# Mutating a nanobody against the molybdopterin synthase sulfur carrier subunit

The target was the bacterial molybdopterin synthase sulfur carrier subunit.

Target sequence: MTQLNLLGPAREAAGIGRVEVSGETVGEILDAAAERYGTEFARVLARSQVWVNSEPASRDSRVGPQDEVSVLPPVSGGCAEEPSVRSSIA

Starting nanobody, numbered sequentially along the chain: EVQLVESGGGLVQAGGSLRLSCAASGFIIAYARMGWYRQAPGKQRVVVASISSSGTTYYPDSVKGRFTISRDNAKNTVYLQMNSLKPEDTAVYYCAKHSAIDPNRIHWGQGTQVTVSS

Structure prediction before any mutation:
């Protein structure tokens, strides 16, 4: 089980800010979370940065029970949800 | 509710090609392992292609080099390009979503018939 930290809109979409999720890679953790918390959460996740232990991570990054995976949505300004916002997605 | 709707099946002559489509709703395919299975009359349903959420593909030897799974995340749709078709490829083809939480759970589409004549 790996700790998943959900911030901002990701926390709002999931209804929880910290949860333990099973998986050996970041990708597996994110896939399980997307299935568990539904389509709104998955859309927020798609435009979010993902970190492991305070460093950017890829879906292939391996994780263990001592690691923390954090989902960091774009900083709010009312623009993060509009296609015309031209926001960057990690 | 997870729904998978296959299309693109039909009758084709040996050596021909078909492209199957699977329109998904109720989940985002970018975070799911998707697959194509087939079931010939009197046979078990078997995998012919899969694609992980990371884009890694798998094919059994019987179709490798002839079949290609792909996806369009913007359309939430998975495809199976089938080339150099043989009569042995005649089957009902099913789109599948594999659960990321329960490895024994698969959501199935209704299936689409592919018939390859000699």
């Amino acid at each position: 089980m790996t700790q998943l930290n959900l911030l901002g809109p990701a926390r709002e979409a999931a209804g929880i800010g910290r949860v333990e999720v099973s998986g050996e890679t970041v990708g597996e953790i994110l896939d399980a979370a997307a299935e568990r918390y539904g389509t709104e959460f998955a859309r927020v996740l798609a435009r979010s940065q993902v970190w492991v232990n305070s460093e950017p991570a890829s879906r292939d990054s391996r994780v263990g029970p001592q690691d923390e995976v954090s989902v960091l949505p774009p900083v709010s300004g009312g623009c993060a949800e509009e296609p015309s916002v031209r926001s960057s997605i990690a | 509710e997870v729904q998978l709707v296959e299309s693109g099946g039909g009758l084709v002559q040996a050596g021909g090609s078909l492209r199957l489509s699977c329109a998904a709703s109720g989940f985002i395919i970018a975070y799911a392992r998707m697959g194509w299975y087939r079931q010939a009359p009197g046979k078990q349903r078997v995998v012919v292609a899969s694609i992980s959420s990371s884009g890694t593909t798998y094919y059994p030897d019987s179709v490798k080099g002839r079949f290609t799974i792909s996806r369009d995340n913007a359309k939430n749709t998975v495809y199976l390009q089938m080339n150099s078709l043989k009569p042995e490829d005649t089957a009902v083809y099913y789109c599948a979503k594999h659960s990321a939480i329960d490895p024994n759970r698969i959501h199935w589409g209704q299936g689409t018939q592919v018939t390859v004549s000699s």

All structures and outcomes here were predicted by computation, and none was tested experimentally.

## Round 1: Ser99Asn

Ser99, in the binder's CDR3, formed a hydrogen bond with target Glu35. Taken on its own, Ser99Asn was predicted to disfavor binding strongly, and the starting design was retained.

The variant could not be placed reliably on the target. Asparagine can also donate a hydrogen bond, but its longer side chain probably did not fit where the serine hydroxyl had.

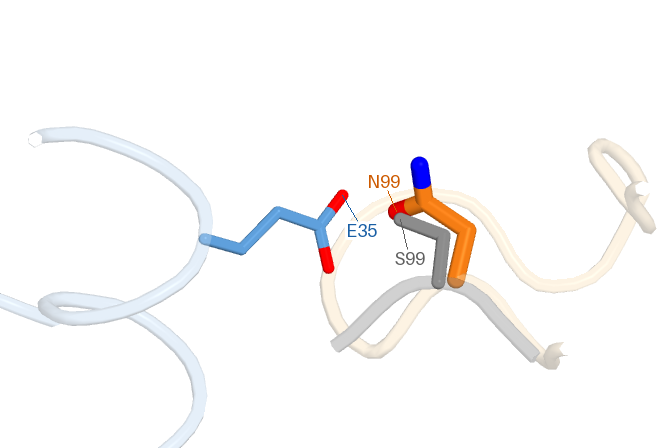
Ser99Asn near target Glu35, overlaid on the earlier pose, with the old side chain gray, the new one orange and the target blue. Throughout, dashed lines are the polar contacts of just the one model drawn; the text follows the consensus of the predictions, so the two can differ.

## Round 2: Ser99Lys

Ser99Lys put a positive charge in place of the same hydroxyl partner of target Glu35. Predicted affinity was severely compromised, and the mutation was dropped.

No dependable binding mode emerged. Although lysine can pair with glutamate, this result and the last suggested that size mattered more here than complementary charge.

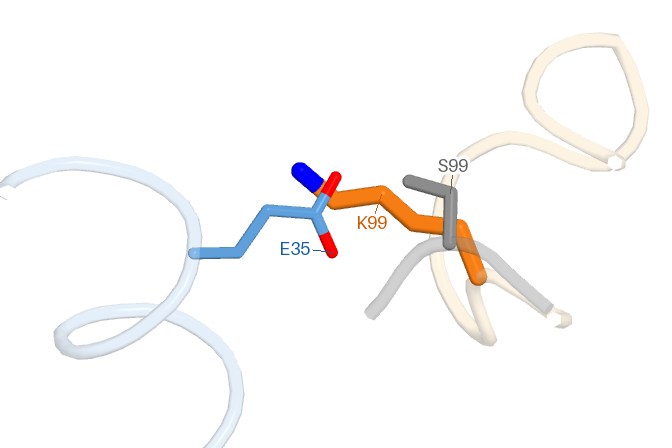
Ser99Lys near target Glu35, overlaid on the earlier pose.

## Round 3: Gly26His and Ile101Asn

Gly26His changed a CDR1 residue that grazed target Thr39, and Ile101Asn a CDR3 residue resting against target Ala32, Glu35 and Arg36. In the computational screen, the pair was predicted to weaken binding greatly and was discarded.

The geometry of the complex became uncertain. Asparagine may have removed useful nonpolar contact with the target helix, or losing glycine may have strained CDR1.

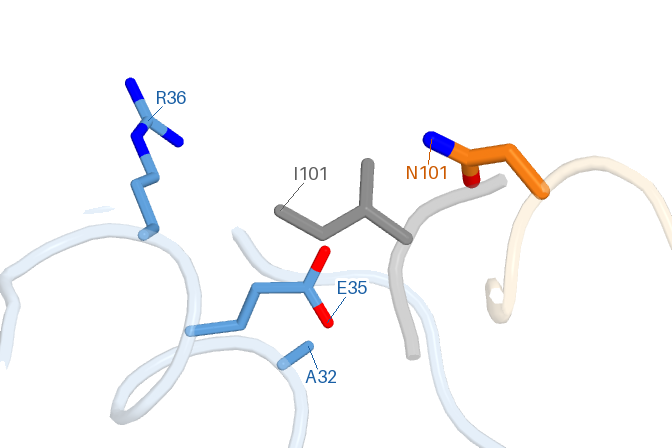
Ile101Asn with target Ala32, Glu35 and Arg36, overlaid on the earlier pose.

## Round 4: Ser53Asn

Ser53, in CDR2, hydrogen-bonded to both Asp31 and Arg59 of the target. Ser53Asn was expected to make the nanobody a far looser binder than the best design so far, so serine stayed.

The model found no convincing arrangement. A compact hydroxyl can donate to aspartate while accepting from arginine, and the larger amide probably could not match that spacing.

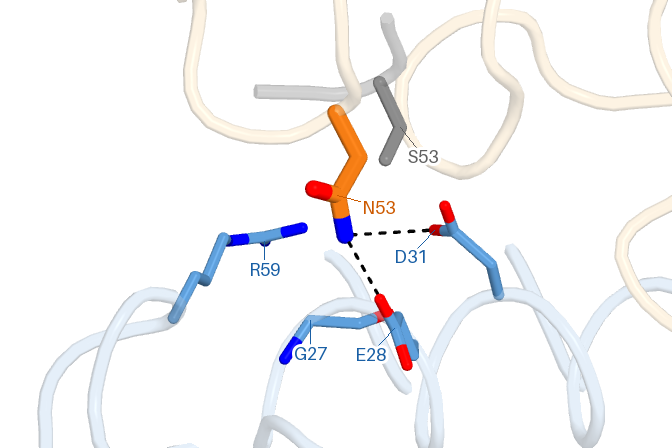
Ser53Asn with target Gly27, Glu28, Asp31 and Arg59.

## Round 5: Tyr31Phe and Thr56Gly

Tyr31, in CDR1, lay against target Asp31, Ala34, Ala42, Leu45 and Ala46 and hydrogen-bonded to the Ala46 backbone. Thr56, in CDR2, had no lasting target contact. The model suggested that Tyr31Phe with Thr56Gly left affinity much higher than before, and both were carried forward.

Phe31 gave up the hydrogen bond, kept the other contacts and added target Leu30 and Arg59. Gly56 remained out of contact. A ring without a hydroxyl may have settled better into this largely nonpolar patch, although neither mutation was tested alone.

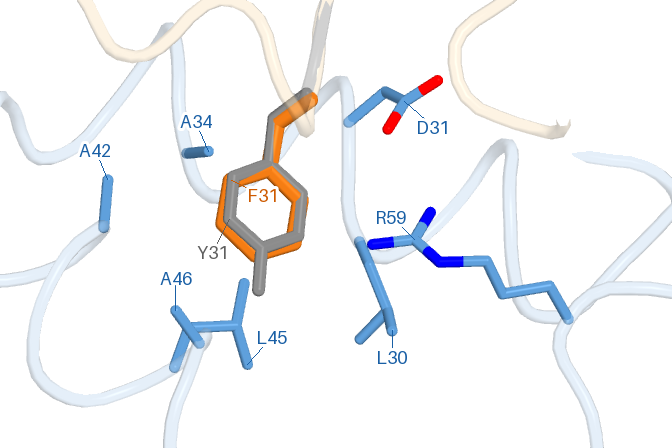
Tyr31Phe among target Leu30, Asp31, Ala34, Ala42, Leu45, Ala46 and Arg59.

## Round 6: Phe27Asn and Ile101His

Binder Phe27 only brushed target Thr39, while binder Ile101 covered target Ala32, Glu35 and Arg36. Taken together, Phe27Asn and Ile101His appeared in the model to disfavor binding heavily, and neither was kept.

The interface could not be modelled with confidence. A more polar residue at 101 was again a possible cause, but Phe27 often supports the CDR1 fold, so its loss was another.

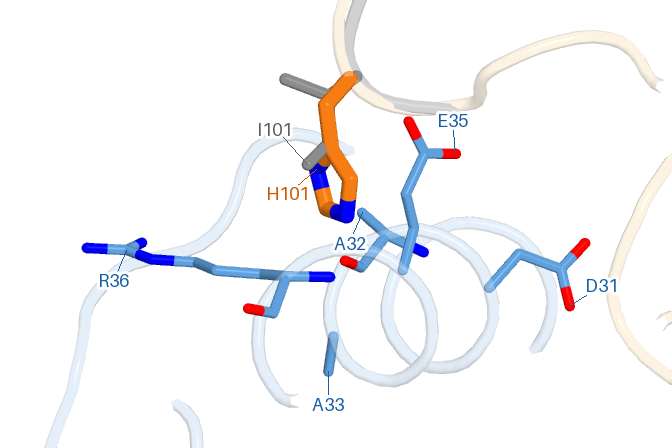
Ile101His with target Ala32, Glu35 and Arg36, overlaid on the earlier pose.

## Round 7: Ile28Leu

Ile28, in CDR1, touched target Thr39 and Ala42. Predicted affinity improved with Ile28Leu, which joined the best design so far.

Leu28 kept target Ala42 and exchanged Thr39 for Arg43. Because leucine and isoleucine are isomers, the gain probably came from shape, with the more distant branch point fitting this helix better.

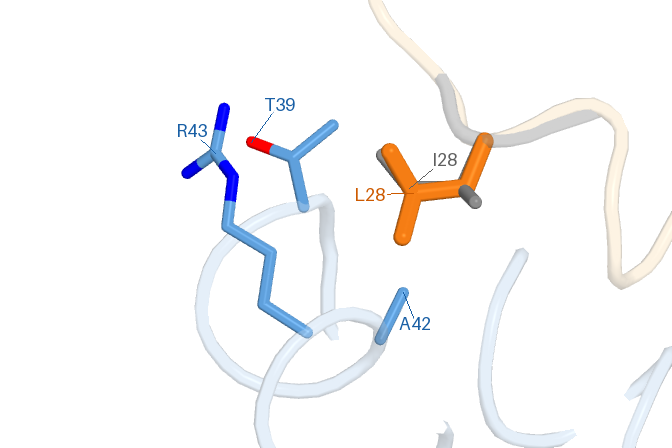
Ile28Leu with target Thr39, Ala42 and Arg43.

## Round 8: Arg105Lys

Arg105, in CDR3, made no persistent contact with the target. In the screen, Arg105Lys was predicted to leave binding essentially unchanged, and arginine was retained.

Lysine did not engage the target either. Conserving a charge outside the interface presumably disturbed little.

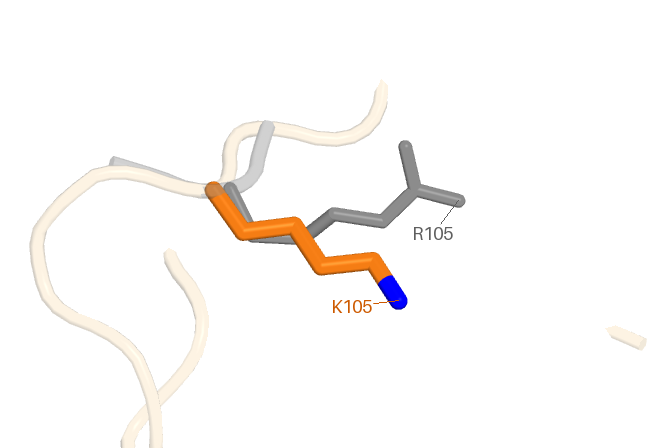
Arg105Lys, with no target residue near enough to be drawn.

## Round 9: Leu28Ile and Ser53Arg

Leu28Ile restored the original residue where leucine met target Ala42 and Arg43, and Ser53Arg replaced the link to target Asp31 and Arg59. The pair was expected to give a much looser binder and was set aside.

No trustworthy complex was obtained. Ile28 had supported a defined interface in the otherwise identical design of round 5, which pointed to Arg53. It may have crowded the site and repelled target Arg59.

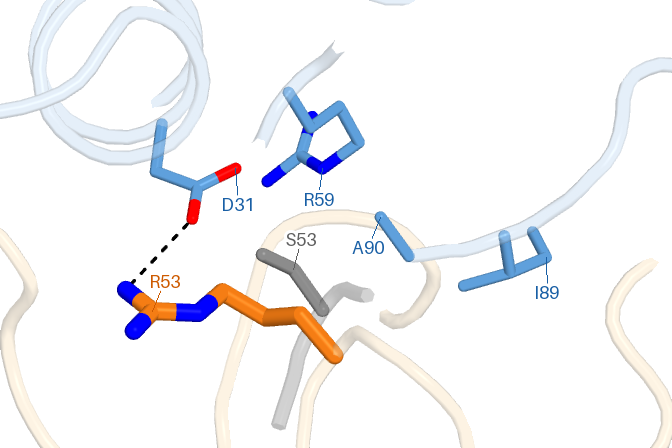
Ser53Arg with target Asp31, Arg59, Ile89 and Ala90.

## Round 10: Phe31Leu

Binder Phe31 now contacted target Asp31, Ala34, Ala42, Leu45 and Ala46. The model suggested that Phe31Leu left affinity far lower than before, so phenylalanine stayed.

The variant had no well-defined position on the target. Hydrophobicity alone seemed insufficient, and the patch probably required the breadth of a flat ring.

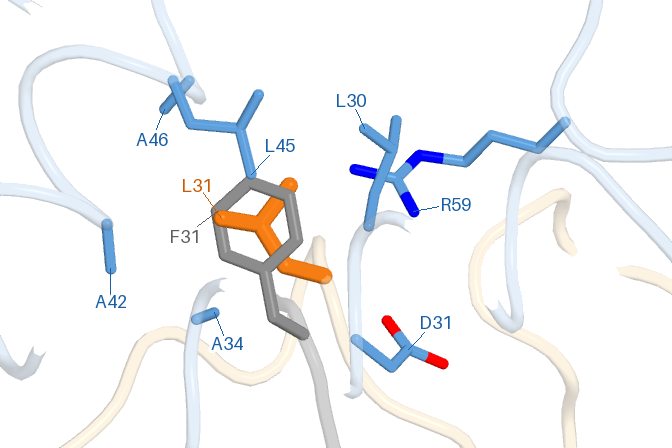
Phe31Leu among target Leu30, Asp31, Ala34, Ala42, Leu45, Ala46 and Arg59.

## Round 11: Ala32His and Ser54Ile

Binder Ala32 lightly touched target Asp31, and binder Ser54 hydrogen-bonded to target Arg59. Taken together, Ala32His and Ser54Ile were predicted to disfavor binding strongly and were dropped.

His32 leaned on target Glu35, and Ile54 on target Arg59. That arginine also gained contact with binder Phe31 and a backbone hydrogen bond with binder Ala30, while binder Ile101 made a backbone hydrogen bond to Glu35. However, binder Lys97 lost its salt bridge to Glu35, Ser53 its bond to Arg59, and Ala100 its contact with target Ala32. The bulkier residues apparently displaced interactions worth more than those they created.

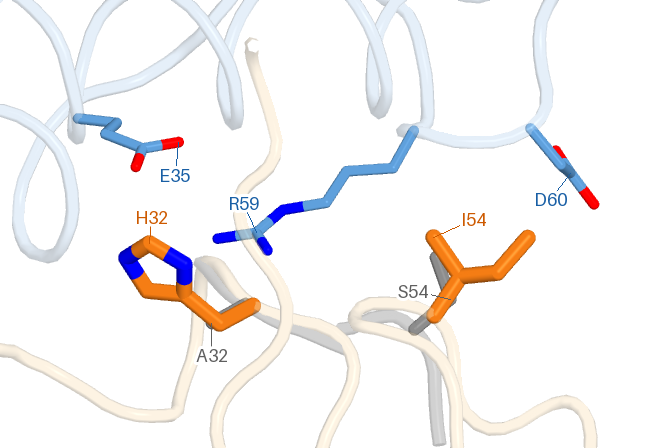
Ala32His and Ser54Ile with target Glu35, Arg59 and Asp60.

## Round 12: Phe31Tyr and Ser53His

Phe31Tyr returned a hydroxyl to the ring lying against the target helices, and Ser53His replaced the serine bonded to target Asp31 and Arg59. Computed affinity was badly compromised, and neither mutation was kept.

The binding mode was unresolved. Tyrosine had been accommodated in the starting design, so histidine was the likelier cause, consistent with the other enlargements of Ser53.

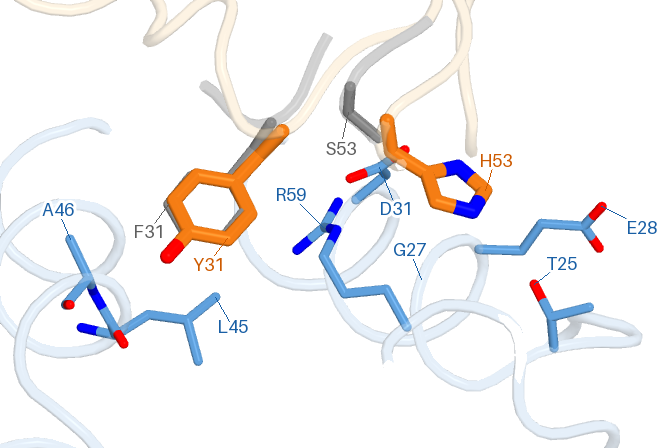
Phe31Tyr and Ser53His with target Glu28, Asp31, Leu45, Ala46 and Arg59.

## Round 13: Ala30Leu and Arg33Lys

In CDR1, Ala30 just reached target Asp31 and Arg59, while Arg33 had no stable target partner. In the screen, Ala30Leu with Arg33Lys was predicted to strengthen binding, and both entered the best design so far.

The binder's new Leu30 rested on target Ala46, Lys33 stayed out of contact, and Ser54 lost its hydrogen bond to target Arg59. Extra nonpolar contact beside Phe31 plausibly outweighed that loss, though an indirect contribution from Lys33 could not be excluded.

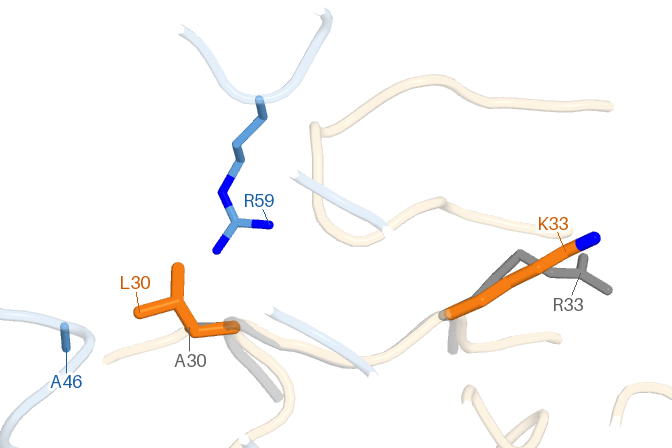
Ala30Leu and Arg33Lys with target Ala46 and Arg59.

## Round 14: Phe31Glu and Ile101His

Phe31Glu replaced the ring contacting target Asp31, Ala34, Ala42, Leu45, Ala46 and Arg59. Ile101His changed the side chain over target Ala32, Glu35 and Arg36. The pair was expected to make a far looser binder and was discarded.

No credible placement was found. Burying a carboxylate in a nonpolar patch beside target Asp31 was probably costly, and histidine may have added to the penalty.

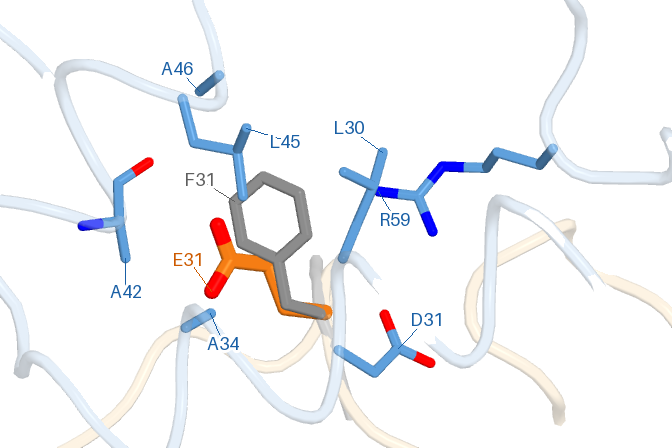
Phe31Glu with target Asp31, Ala34, Ala42, Leu45 and Ala46, overlaid on the earlier pose.

## Round 15: Leu28Arg and Leu30Thr

Binder Leu28 lay on target Ala42 and Arg43, and binder Leu30 on target Ala46. The model suggested that Leu28Arg with Leu30Thr left affinity much lower than before, so both leucines stayed.

The complex was too uncertain to assign contacts. Arginine may have been repelled by target Arg43, and threonine may have been too short and polar to cover Ala46.

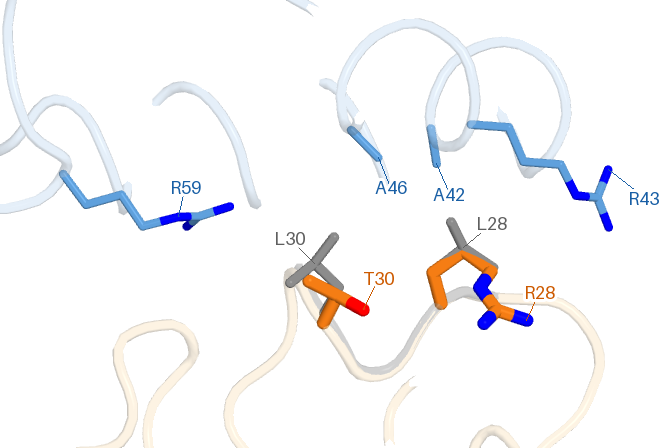
Leu28Arg and Leu30Thr with target Ala42, Arg43, Ala46 and Arg59, overlaid on the earlier pose.

## Round 16: Leu30Tyr and Phe31Trp

Leu30Tyr enlarged the binder residue on target Ala46, and Phe31Trp the neighboring ring on the nonpolar patch. Taken together, they appeared in the model to disfavor binding and were not adopted.

Tyr30 kept target Ala46 and reached Arg86. Trp31 retained the ring's contacts, adding target Leu30 and a hydrogen bond to the target Ala42 backbone, and binder Ser54 regained its bond to target Arg59. These added contacts did not explain the decline.

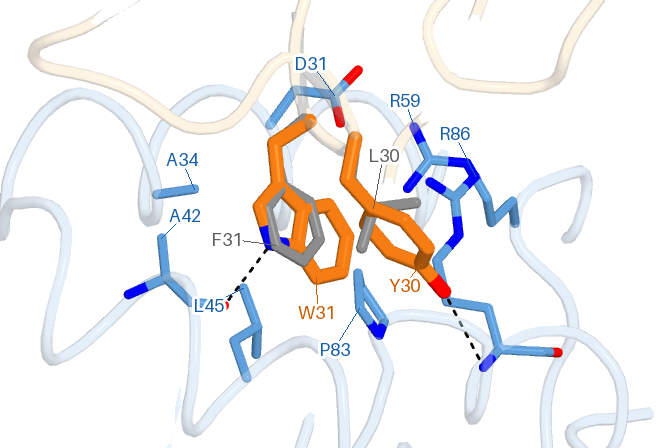
Leu30Tyr and Phe31Trp with target Asp31, Ala42, Leu45, Arg59 and Arg86, the old binder overlaid on the new pose.

## The final design and what the target favored

The best design overall came from round 13 and carried Ile28Leu, Ala30Leu, Tyr31Phe, Arg33Lys and Thr56Gly. It was predicted to bind far better than the starting nanobody, through a confidently modelled interface.

Final sequence: EVQLVESGGGLVQAGGSLRLSCAASGFLILFAKMGWYRQAPGKQRVVVASISSSGGTYYPDSVKGRFTISRDNAKNTVYLQMNSLKPEDTAVYYCAKHSAIDPNRIHWGQGTQVTVSS

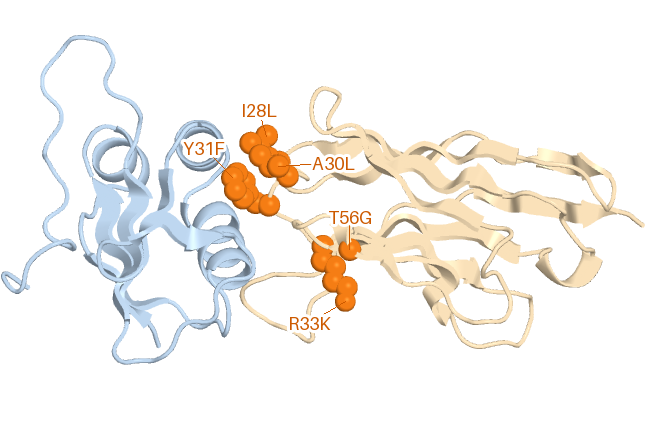
The final complex, with the target pale blue, the binder pale orange and the side chains that differ from the start as orange spheres.

The predictions favored a nonpolar CDR1 surface against the target helices. At its center was binder Phe31, contacting target Asp31, Ala34, Ala42, Leu45, Ala46 and Arg59. Leucine was a poor substitute there, and designs with tyrosine, tryptophan or glutamate also fared worse, though always alongside another mutation. Leucines at binder positions 28 and 30 extended the surface over target Ala42, Arg43 and Ala46.

At the target's charged residues, the predictions favored small hydroxyl groups: binder Ser53 between Asp31 and Arg59, and binder Ser99 at Glu35. That glutamate also held binder Lys97 in a salt bridge and the Ala100 backbone in a hydrogen bond. Binder Ala100 and Ile101 covered the helix around target Ala32, and every design that replaced Ile101 fared far worse, although none changed it alone.

The changes to avoid, by these predictions, were enlarging Ser53 or Ser99, making the nonpolar contact residues polar or charged, and adding bulk at binder positions 32 and 54 together. Additional contacts did not by themselves bring higher predicted affinity.